Our target is a TetR/AcrR family transcriptional regulator from Thermomonosporaceae: MRCIERQRPPDDGASSGGPRSGDRRPGGLRLAEVYDPARPGLPRGRSSLPAPVVRKAQRERLLGAVISAVAEHGYPGTTVAMVVARARVSRKAFYDHFTGLEDCFLTALADAQKVILRELMNAPKGLGEKPSPLAVLQAGLRSYLTLCAREPEYARCILVELPAVGPRALKGRNKAYGAVADVLRLWREHAAKRHPEWPPVEETAYRAAVGAIAELITAHVCAGDAAGLPALHGPLTAILLRILAAPLPYDG

We start from this minibinder of 85 residues: DDDDDDKIEDFMFLIKLVIVLIRIVFAFIPNPDIEDFEELFEEAVERVFEYFPDDDDTDDELKELIEKLEKKMLKEVKAEEKERK

Backbone model:
């Protein structure tokens, strides 16, 4: 007797959300490139495209591919072979651009941070003239949290995978954390001009504030909840105001 | 006047903030290139000017202050390149 395979249970339209919730945005601001077998390779042969255009496209593909590969496999589980396969470029092209996986990965993080800087420079739009110190702080923090939520592969790479790269990557992270502490110092000194009654800030408080922010964001990313990061805006603002001795009224 | 002083102060705060943020971008690059710093700095300055519309006298003063800060930044970048070698 032949068993007729029952069709799979209907997982049909009931499981799909609204049309807009299920689709990725075309050509968006993704820092990681997901492998797409329908994506064509770069042209070969003479006079298809100028060599500088091809070289730039190869570089961009490799940088996006290494972010997606590391986010998926972890840094120790990523190979040059994986990266070139995702980027749809040759192994020779990889070594024309980078000395190895570490060079490619750290370059990708630096380029991704250029994108983040550009987004942060746009964060004050809509604040109007003479925004309060609190509004400036909140705009920058909100913009960063939102970017990490939109770029979960990058967030995993920079916050979770970086220690596996080695001591040079850790030195770079310490430099970055020091620069973030300097951002907080500049903000606090500027805000204090409007508040001469504020107490002095212990110098170690700035680096401690960075540590508090970084730990809370990393915990969300490790739990697979980068999408929840924007909700930290209020709690992180309150924490920063306490650590930096900036008693601005905040009831959020 | 007082409004002009506050405007210059806020502008310079944003420029100093940008300089520090650029350091974050290059924290993972062991050999930062002076041209990369100059390109990113020029781009960031253009963005900050979008918040402060052109005004003949104010723009000249701001340009002079920006050039002074750029020279300091380039001196620090050149010092880092020497330490690498």
């Amino acid at each position: 007797m032949r068993c007729i395979e029952r069709q799979r249970p209907p997982d049909d339209g009931a499981s799909s959300g609204g049309p807009r919730s299920g689709d990725r945005r075309p050509g968006g601001l993704r820092l990681a490139e997901v492998y797409d077998p329908a994506r064509p390779g770069l042209p070969r042969g003479r006079s298809s495209l100028p060599a500088p255009v091809v070289r730039k496209a190869q570089r961009e593909r490799l940088l996006g591919a290494v972010i997606s590969a590391v986010a998926e496999h972890g840094y120790p589980g990523t190979t040059v072979a994986m990266v070139v396969a995702r980027a749809r470029v040759s192994r020779k092209a990889f070594y024309d651009h980078f000395t190895g996986l570490e060079d490619c990965f750290l370059t990708a993080l630096a380029d991704a941070q250029k994108v983040i800087l550009r987004e942060l420079m746009n964060a004050p739009k809509g604040l109007g003239e003479k925004p309060s110190p609190l509004a400036v702080l909140q705009a920058g923090l909100r913009s960063y949290l939102t970017l990490c939520a939109r770029e979960p592969e990058y967030a995993r790479c920079i916050l979770v995978e970086l220690p596996a790269v080695g001591p040079r990557a850790l030195k770079g992270r310490n430099k970055a954390y020091g620069a973030v502490a300097d951002v907080l110092r500049l903000w606090r000194e500027h805000a204090a001009k409007r508040h001469p009654e504020w107490p002095p800030v212990e110098e170690t408080a700035y680096r401690a504030a960075v540590g508090a922010i970084a730990e809370l964001i990393t915990a969300h990313v490790c739990a697979g909840d980068a999408a929840g990061l924007p909700a930290l805006h209020g709690p992180l603002t309150a924490i920063l105001l306490r650590i930096l001795a900036a008693p601005l009224p905040y009831d959020g | 006047d007082d409004d002009d002083d506050d405007k210059i102060e806020d502008f310079m705060f944003l420029i100093k903030l940008v300089i520090v943020l650029i350091r974050i971008v290059f924290a993972f690059i062991p050999n930062p290139d002076i041209e990369d710093f100059e390109e990113l700095f020029e781009e960031a300055v253009e963005r900050v000017f979008e918040y402060f519309p052109d005004d003949d006298d104010t723009d000249d003063e701001l340009k002079e202050l920006i050039e002074k800060l750029e020279k300091k930044m380039l001196k620090e970048v050149k010092a880092e390149e020497k330490e690498r070698k």

The site is mostly helical. The binder's first helix lies along a nonpolar stretch of the target that includes L117, A179, V183 and L186, while its second helix meets R118, M121 and N122. Throughout, residues numbered above 100 are the target's, and lower numbers are the binder's.

Every structure and every change in binding here comes from computation, with nothing measured. Each round mutates the baseline, our best design so far.

## Round 1: V25N+A27L

We begin with V25N+A27L in the first helix, where V25 rests against Q113, K114 and L117, and A27 against K175 and A176. Predicted binding is reduced, so we keep the starting design. L27 has the same neighbours as the alanine, but N25 trades its packing for a hydrogen bond to the backbone of A110. That lost nonpolar contact is a plausible cause, though the mutations come together.

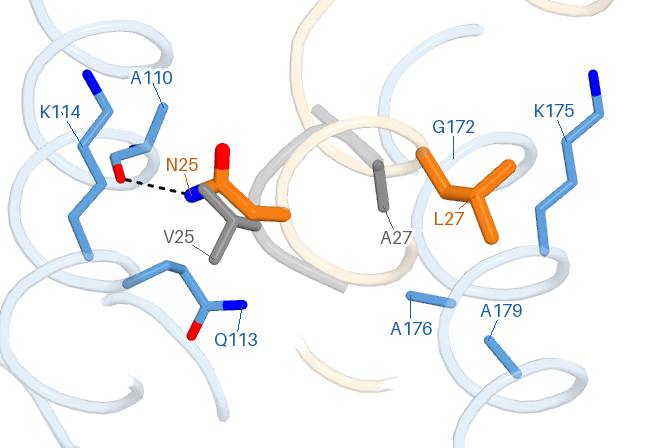
V25N+A27L near A110, Q113, K114, K175 and A176, with old side chains gray, new ones orange and target residues blue. Only one of the repeated predictions is pictured each time, with dashes for its possible hydrogen bonds; the discussion ignores those that don't recur across predictions.

## Round 2: I24M

Next is I24M, at a residue that touches A179. The mutation is predicted to be tolerated, and the baseline stands. Methionine reaches A176 as well, but one hydrophobic side chain seems about as good as the other here.

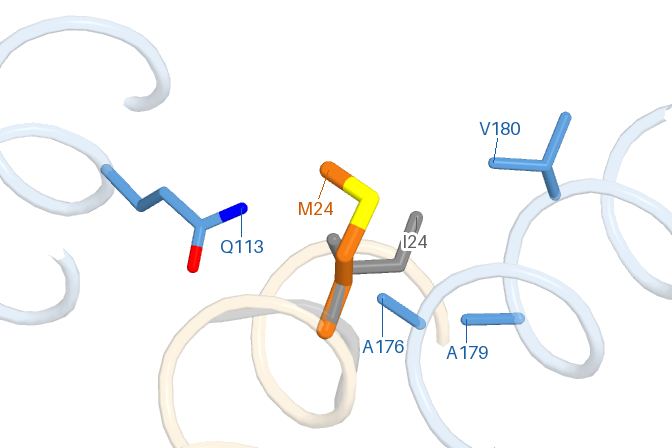
I24M with Q113, A176, A179 and V180.

## Round 3: R47L

R47L takes us to the second helix, where R47 lies against M121 and hydrogen-bonds to N122. Computed binding goes down, and we discard the mutation. Leucine contacts R118 and M121 but cannot make the hydrogen bond. Farther away, D10 loses its bond to H190 and P30 leaves R168, so the cost may not be local.

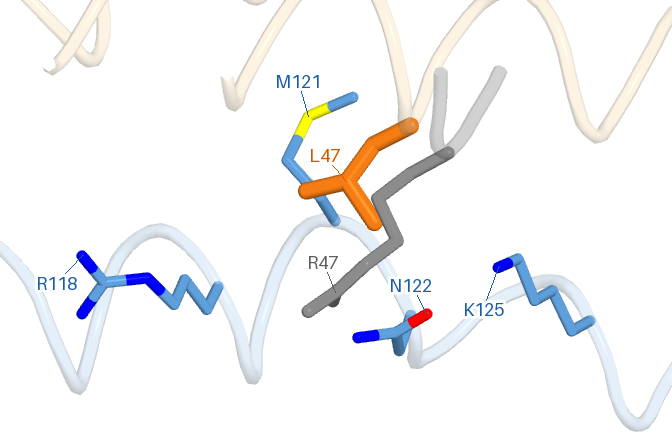
R47L with R118, M121, N122 and K125.

## Round 4: V18L+A27L

Now consider V18L+A27L. V18 only grazes M121, and A27 sits by K175 and A176. Predicted binding is essentially unchanged, as is our baseline. L18 settles against M121 and L27 keeps the alanine's partners, while R23 loses its salt bridge to D182. Since A27L can be accommodated here, suspicion for round 1 shifts toward V25N.

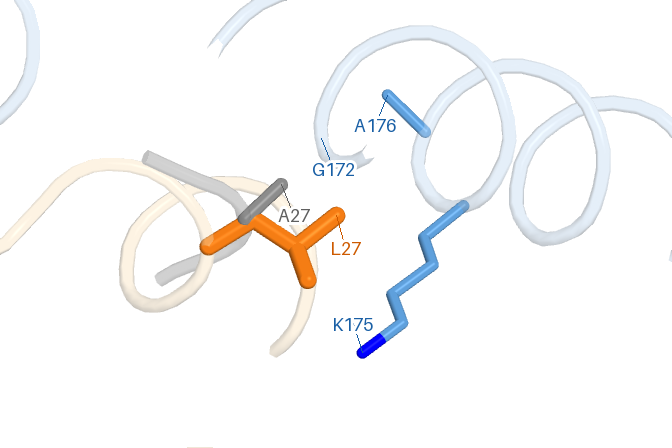
A27L with G172, K175 and A176.

## Round 5: L17V

L17V shortens a first-helix side chain that contacts V183. This is predicted to be advantageous, and it becomes the baseline. Valine touches both V183 and L186, and I24 now reaches A176. Perhaps the smaller residue lets the helix sit more snugly against the target.

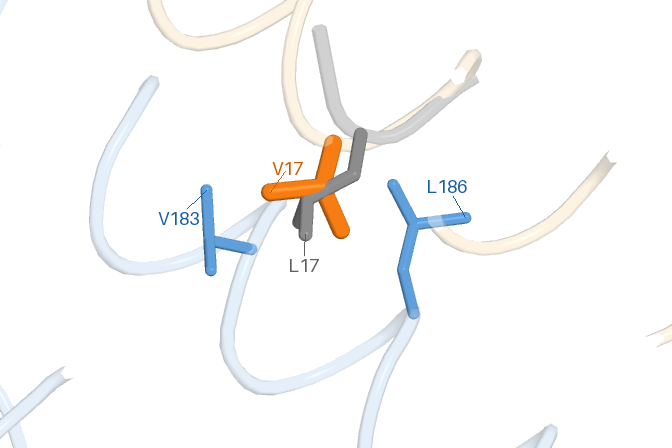
L17V with V183 and L186.

## Round 6: A27D+E43Q

Here we try A27D+E43Q. In the current baseline A27 touches G172, while E43 lies along R118 and forms a salt bridge with it. The pair is predicted to be severely damaging and is dropped. D27 contacts K175 without forming a salt bridge, and Q43 holds R118 by just a hydrogen bond. Both a poorly compensated charge at 27 and the lost ion pair could contribute.

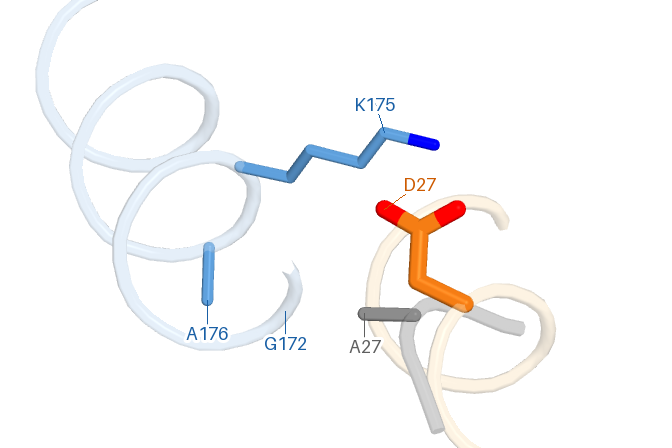
A27D with G172, K175 and A176.

## Round 7: A27Q+L40F

A27Q+L40F enlarges A27, next to G172, and L40, which leans on L117. The variant is inferior by the score, so we leave it behind. Q27 meets K175, F40 spreads across K114, L117 and R118, and P30 loses touch with R168. The added bulk may displace the binder, but we cannot assign that to either mutation.

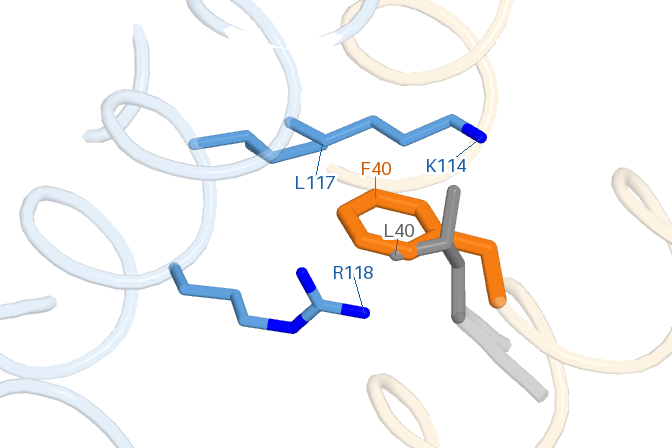
L40F with K114, L117 and R118.

## Round 8: D10L

D10L replaces an aspartate that hydrogen-bonds to H190. Computed binding holds roughly steady, and we keep D10. Leucine finds P131, while the binder's E9 picks up a hydrogen bond to H190, which may make up for the one removed.

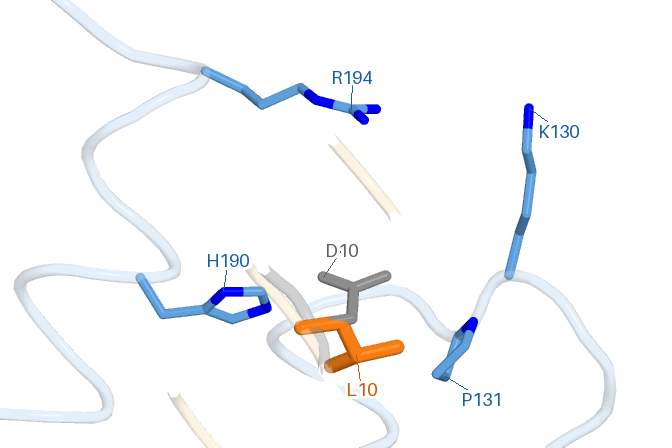
D10L with K130, P131, H190 and R194.

## Round 9: E9D

E9D shortens the neighbouring glutamate, which by now only brushes H190 and K193. The result is level with the baseline by the score and is not adopted. D9 does form a salt bridge with K193, but ion pairs at an interface's edge compete with water and often add little.

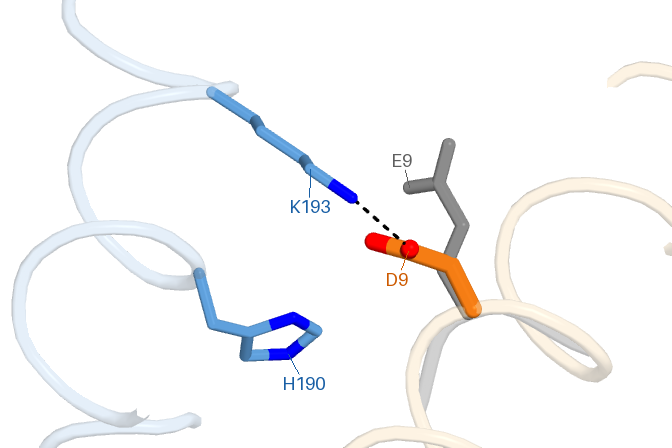
E9D with H190 and K193.

## Round 10: L14Y+V18A

L14Y+V18A alters L14, which has no consistent contact with the target, and V18, which skims M121. Predicted binding is improved, and both mutations enter the baseline. Y14 reaches P124, while A18 makes no lasting contact. An aromatic ring against proline is a favorable pairing, and alanine may give it room, but neither mutation is tested alone.

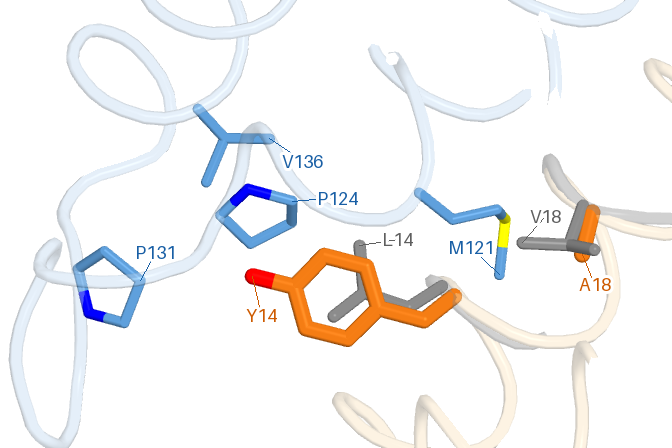
L14Y+V18A with M121, P124, P131 and V136.

## Round 11: E43K

E43K reverses the charge of the residue that forms a salt bridge with R118. It is predicted to impair binding, so E43 stays. Lysine finds no stable partner, presumably because R118 repels it. Together with round 6, this suggests that the negative charge matters.

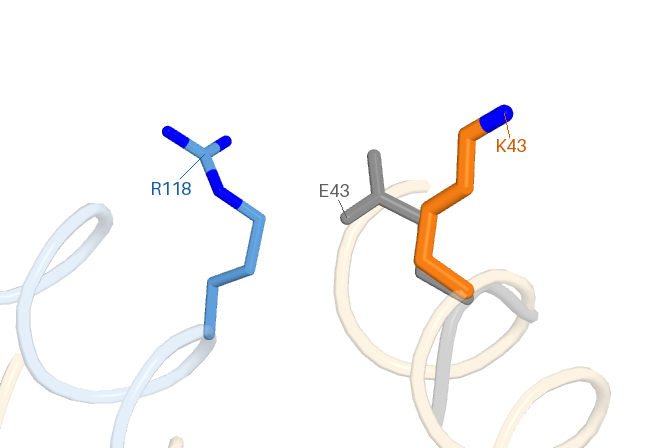
E43K with R118.

## Round 12: D6E+D55I

In D6E+D55I, we change D6, which just brushes K130, and D55, a loop residue with no persistent target contact. Computed binding goes up, and this is our new baseline. Neither new side chain holds on to the target. Elsewhere Y14 gains V136, and D54 comes near the like-charged E129. These contacts offer no clear explanation, and the effect may be indirect.

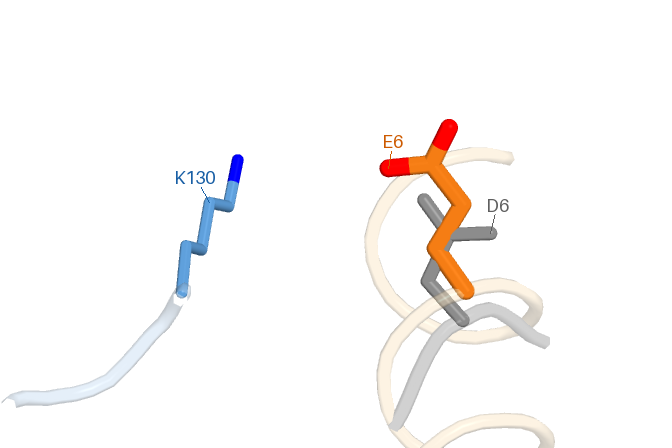
D6E with K130.

## Round 13: R47L

We return to R47L on the updated baseline, where R47 still touches M121 and hydrogen-bonds to N122. This time it is predicted to be tolerated, though we retain arginine. L47 lies against both residues, and A18 and L21 gain contact with M121. That packing may offset the missing hydrogen bond, so the cost of this mutation appears to depend on its background.

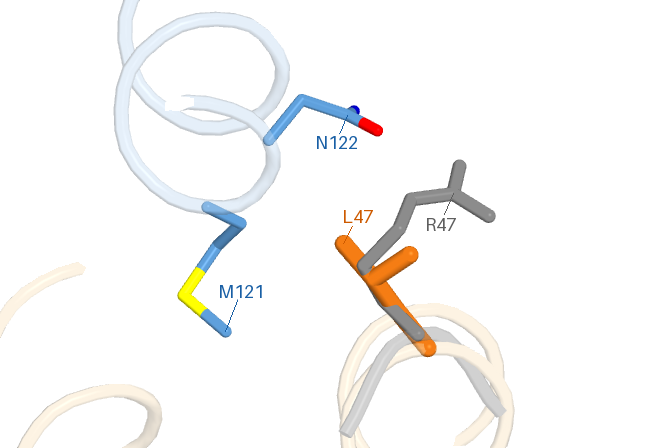
R47L with M121 and N122.

## Round 14: V20A+I24F

V20A+I24F shrinks V20, which contacts A179, D182 and V183, and enlarges I24, which contacts A176, A179 and V180. Predicted binding stays about the same, and neither is carried forward. A20 nearly loses its partners, while F24 fits against Q113, A176 and V180, its backbone hydrogen-bonding to Q113. Gains at one position may balance losses at the other.

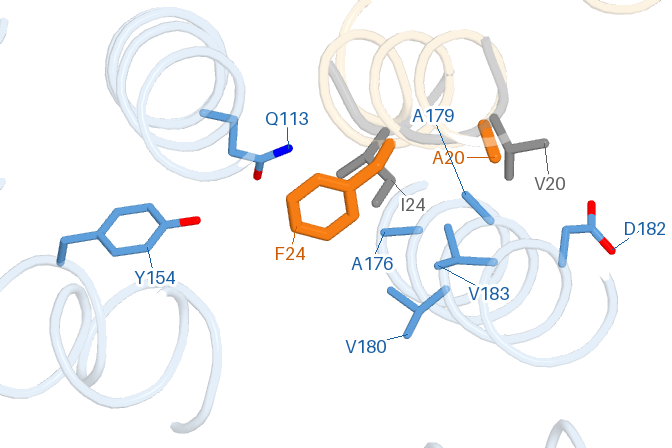
V20A+I24F with Q113, A176, A179, V180, D182 and V183.

## Round 15: D54A

D54A removes the loop carboxylate that sits close to E129. Computed binding hardly moves, and D54 remains. The like-charge pairing gives way to a backbone hydrogen bond with E129, so any repulsion was probably weak, perhaps screened by water.

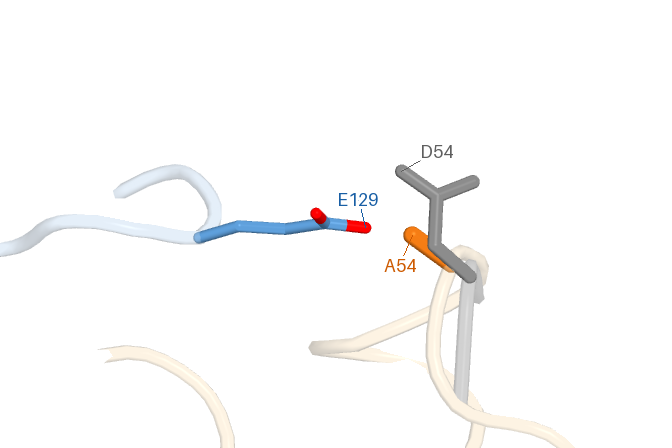
D54A with E129.

## Round 16: L40M

L40M puts a flexible side chain in place of the leucine resting on L117. It is predicted to be neutral, and the baseline holds. Methionine keeps L117 and adds K114, while Y14 loses V136. The position seems to accept either aliphatic residue.

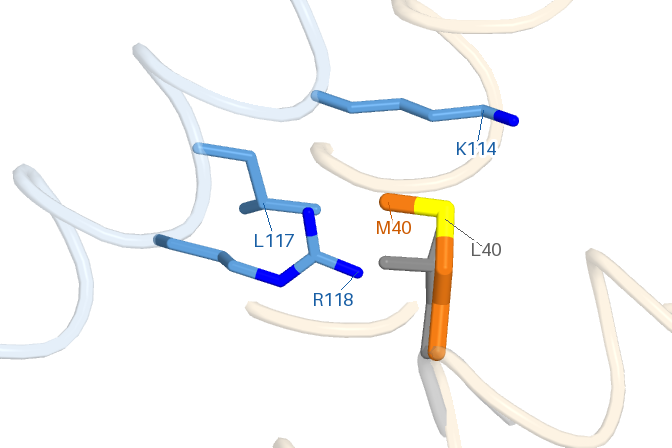
L40M with K114, L117 and R118.

## What the target wants

The best design comes from round 12 and carries D6E+L14Y+L17V+V18A+D55I: DDDDDEKIEDFMFYIKVAIVLIRIVFAFIPNPDIEDFEELFEEAVERVFEYFPDIDDTDDELKELIEKLEKKMLKEVKAEEKERK

Its predicted binding is greatly improved over the start, and its interface is modelled with confidence.

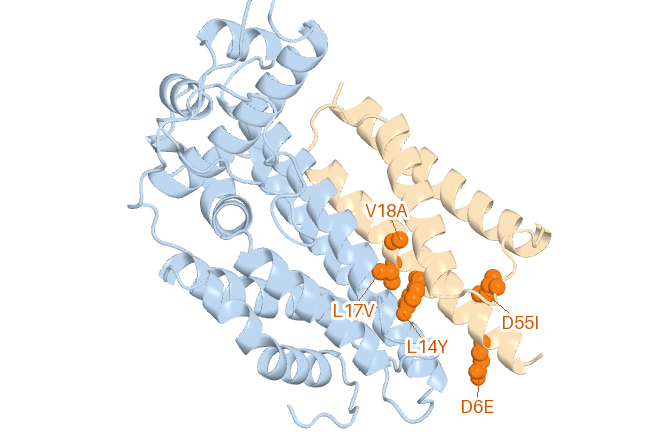
The final complex, with the target pale blue, the binder pale orange and side chains that differ from the start as orange spheres.

The predictions favor a hydrophobic face along the first helix. Aromatic residues occupy its ends: F13 against L186, W187 and H190, and F28 against I158, L162 and R173, though neither was mutated. Between them, V17, V20, L21, I24 and V25 cover the surface around L117, A179 and V183. Valine is preferred to leucine at 17, while 24 accepts methionine as well as isoleucine. Tyrosine at 14, reaching P124 and V136, is favored in combination with alanine at 18.

On the second helix, the predictions favor a negative charge at 43 facing R118, and leucine or methionine at 40 over L117. Arginine at 47, beside M121 and N122, is the safer choice across backgrounds. Tuning charges at 9, 10 and 54 changes little.

They argue against lysine at 43. They also counsel caution with polar residues at 25 and 27 and phenylalanine at 40, although those were tried only in pairs. Throughout, an extra contact is no guarantee of better predicted binding.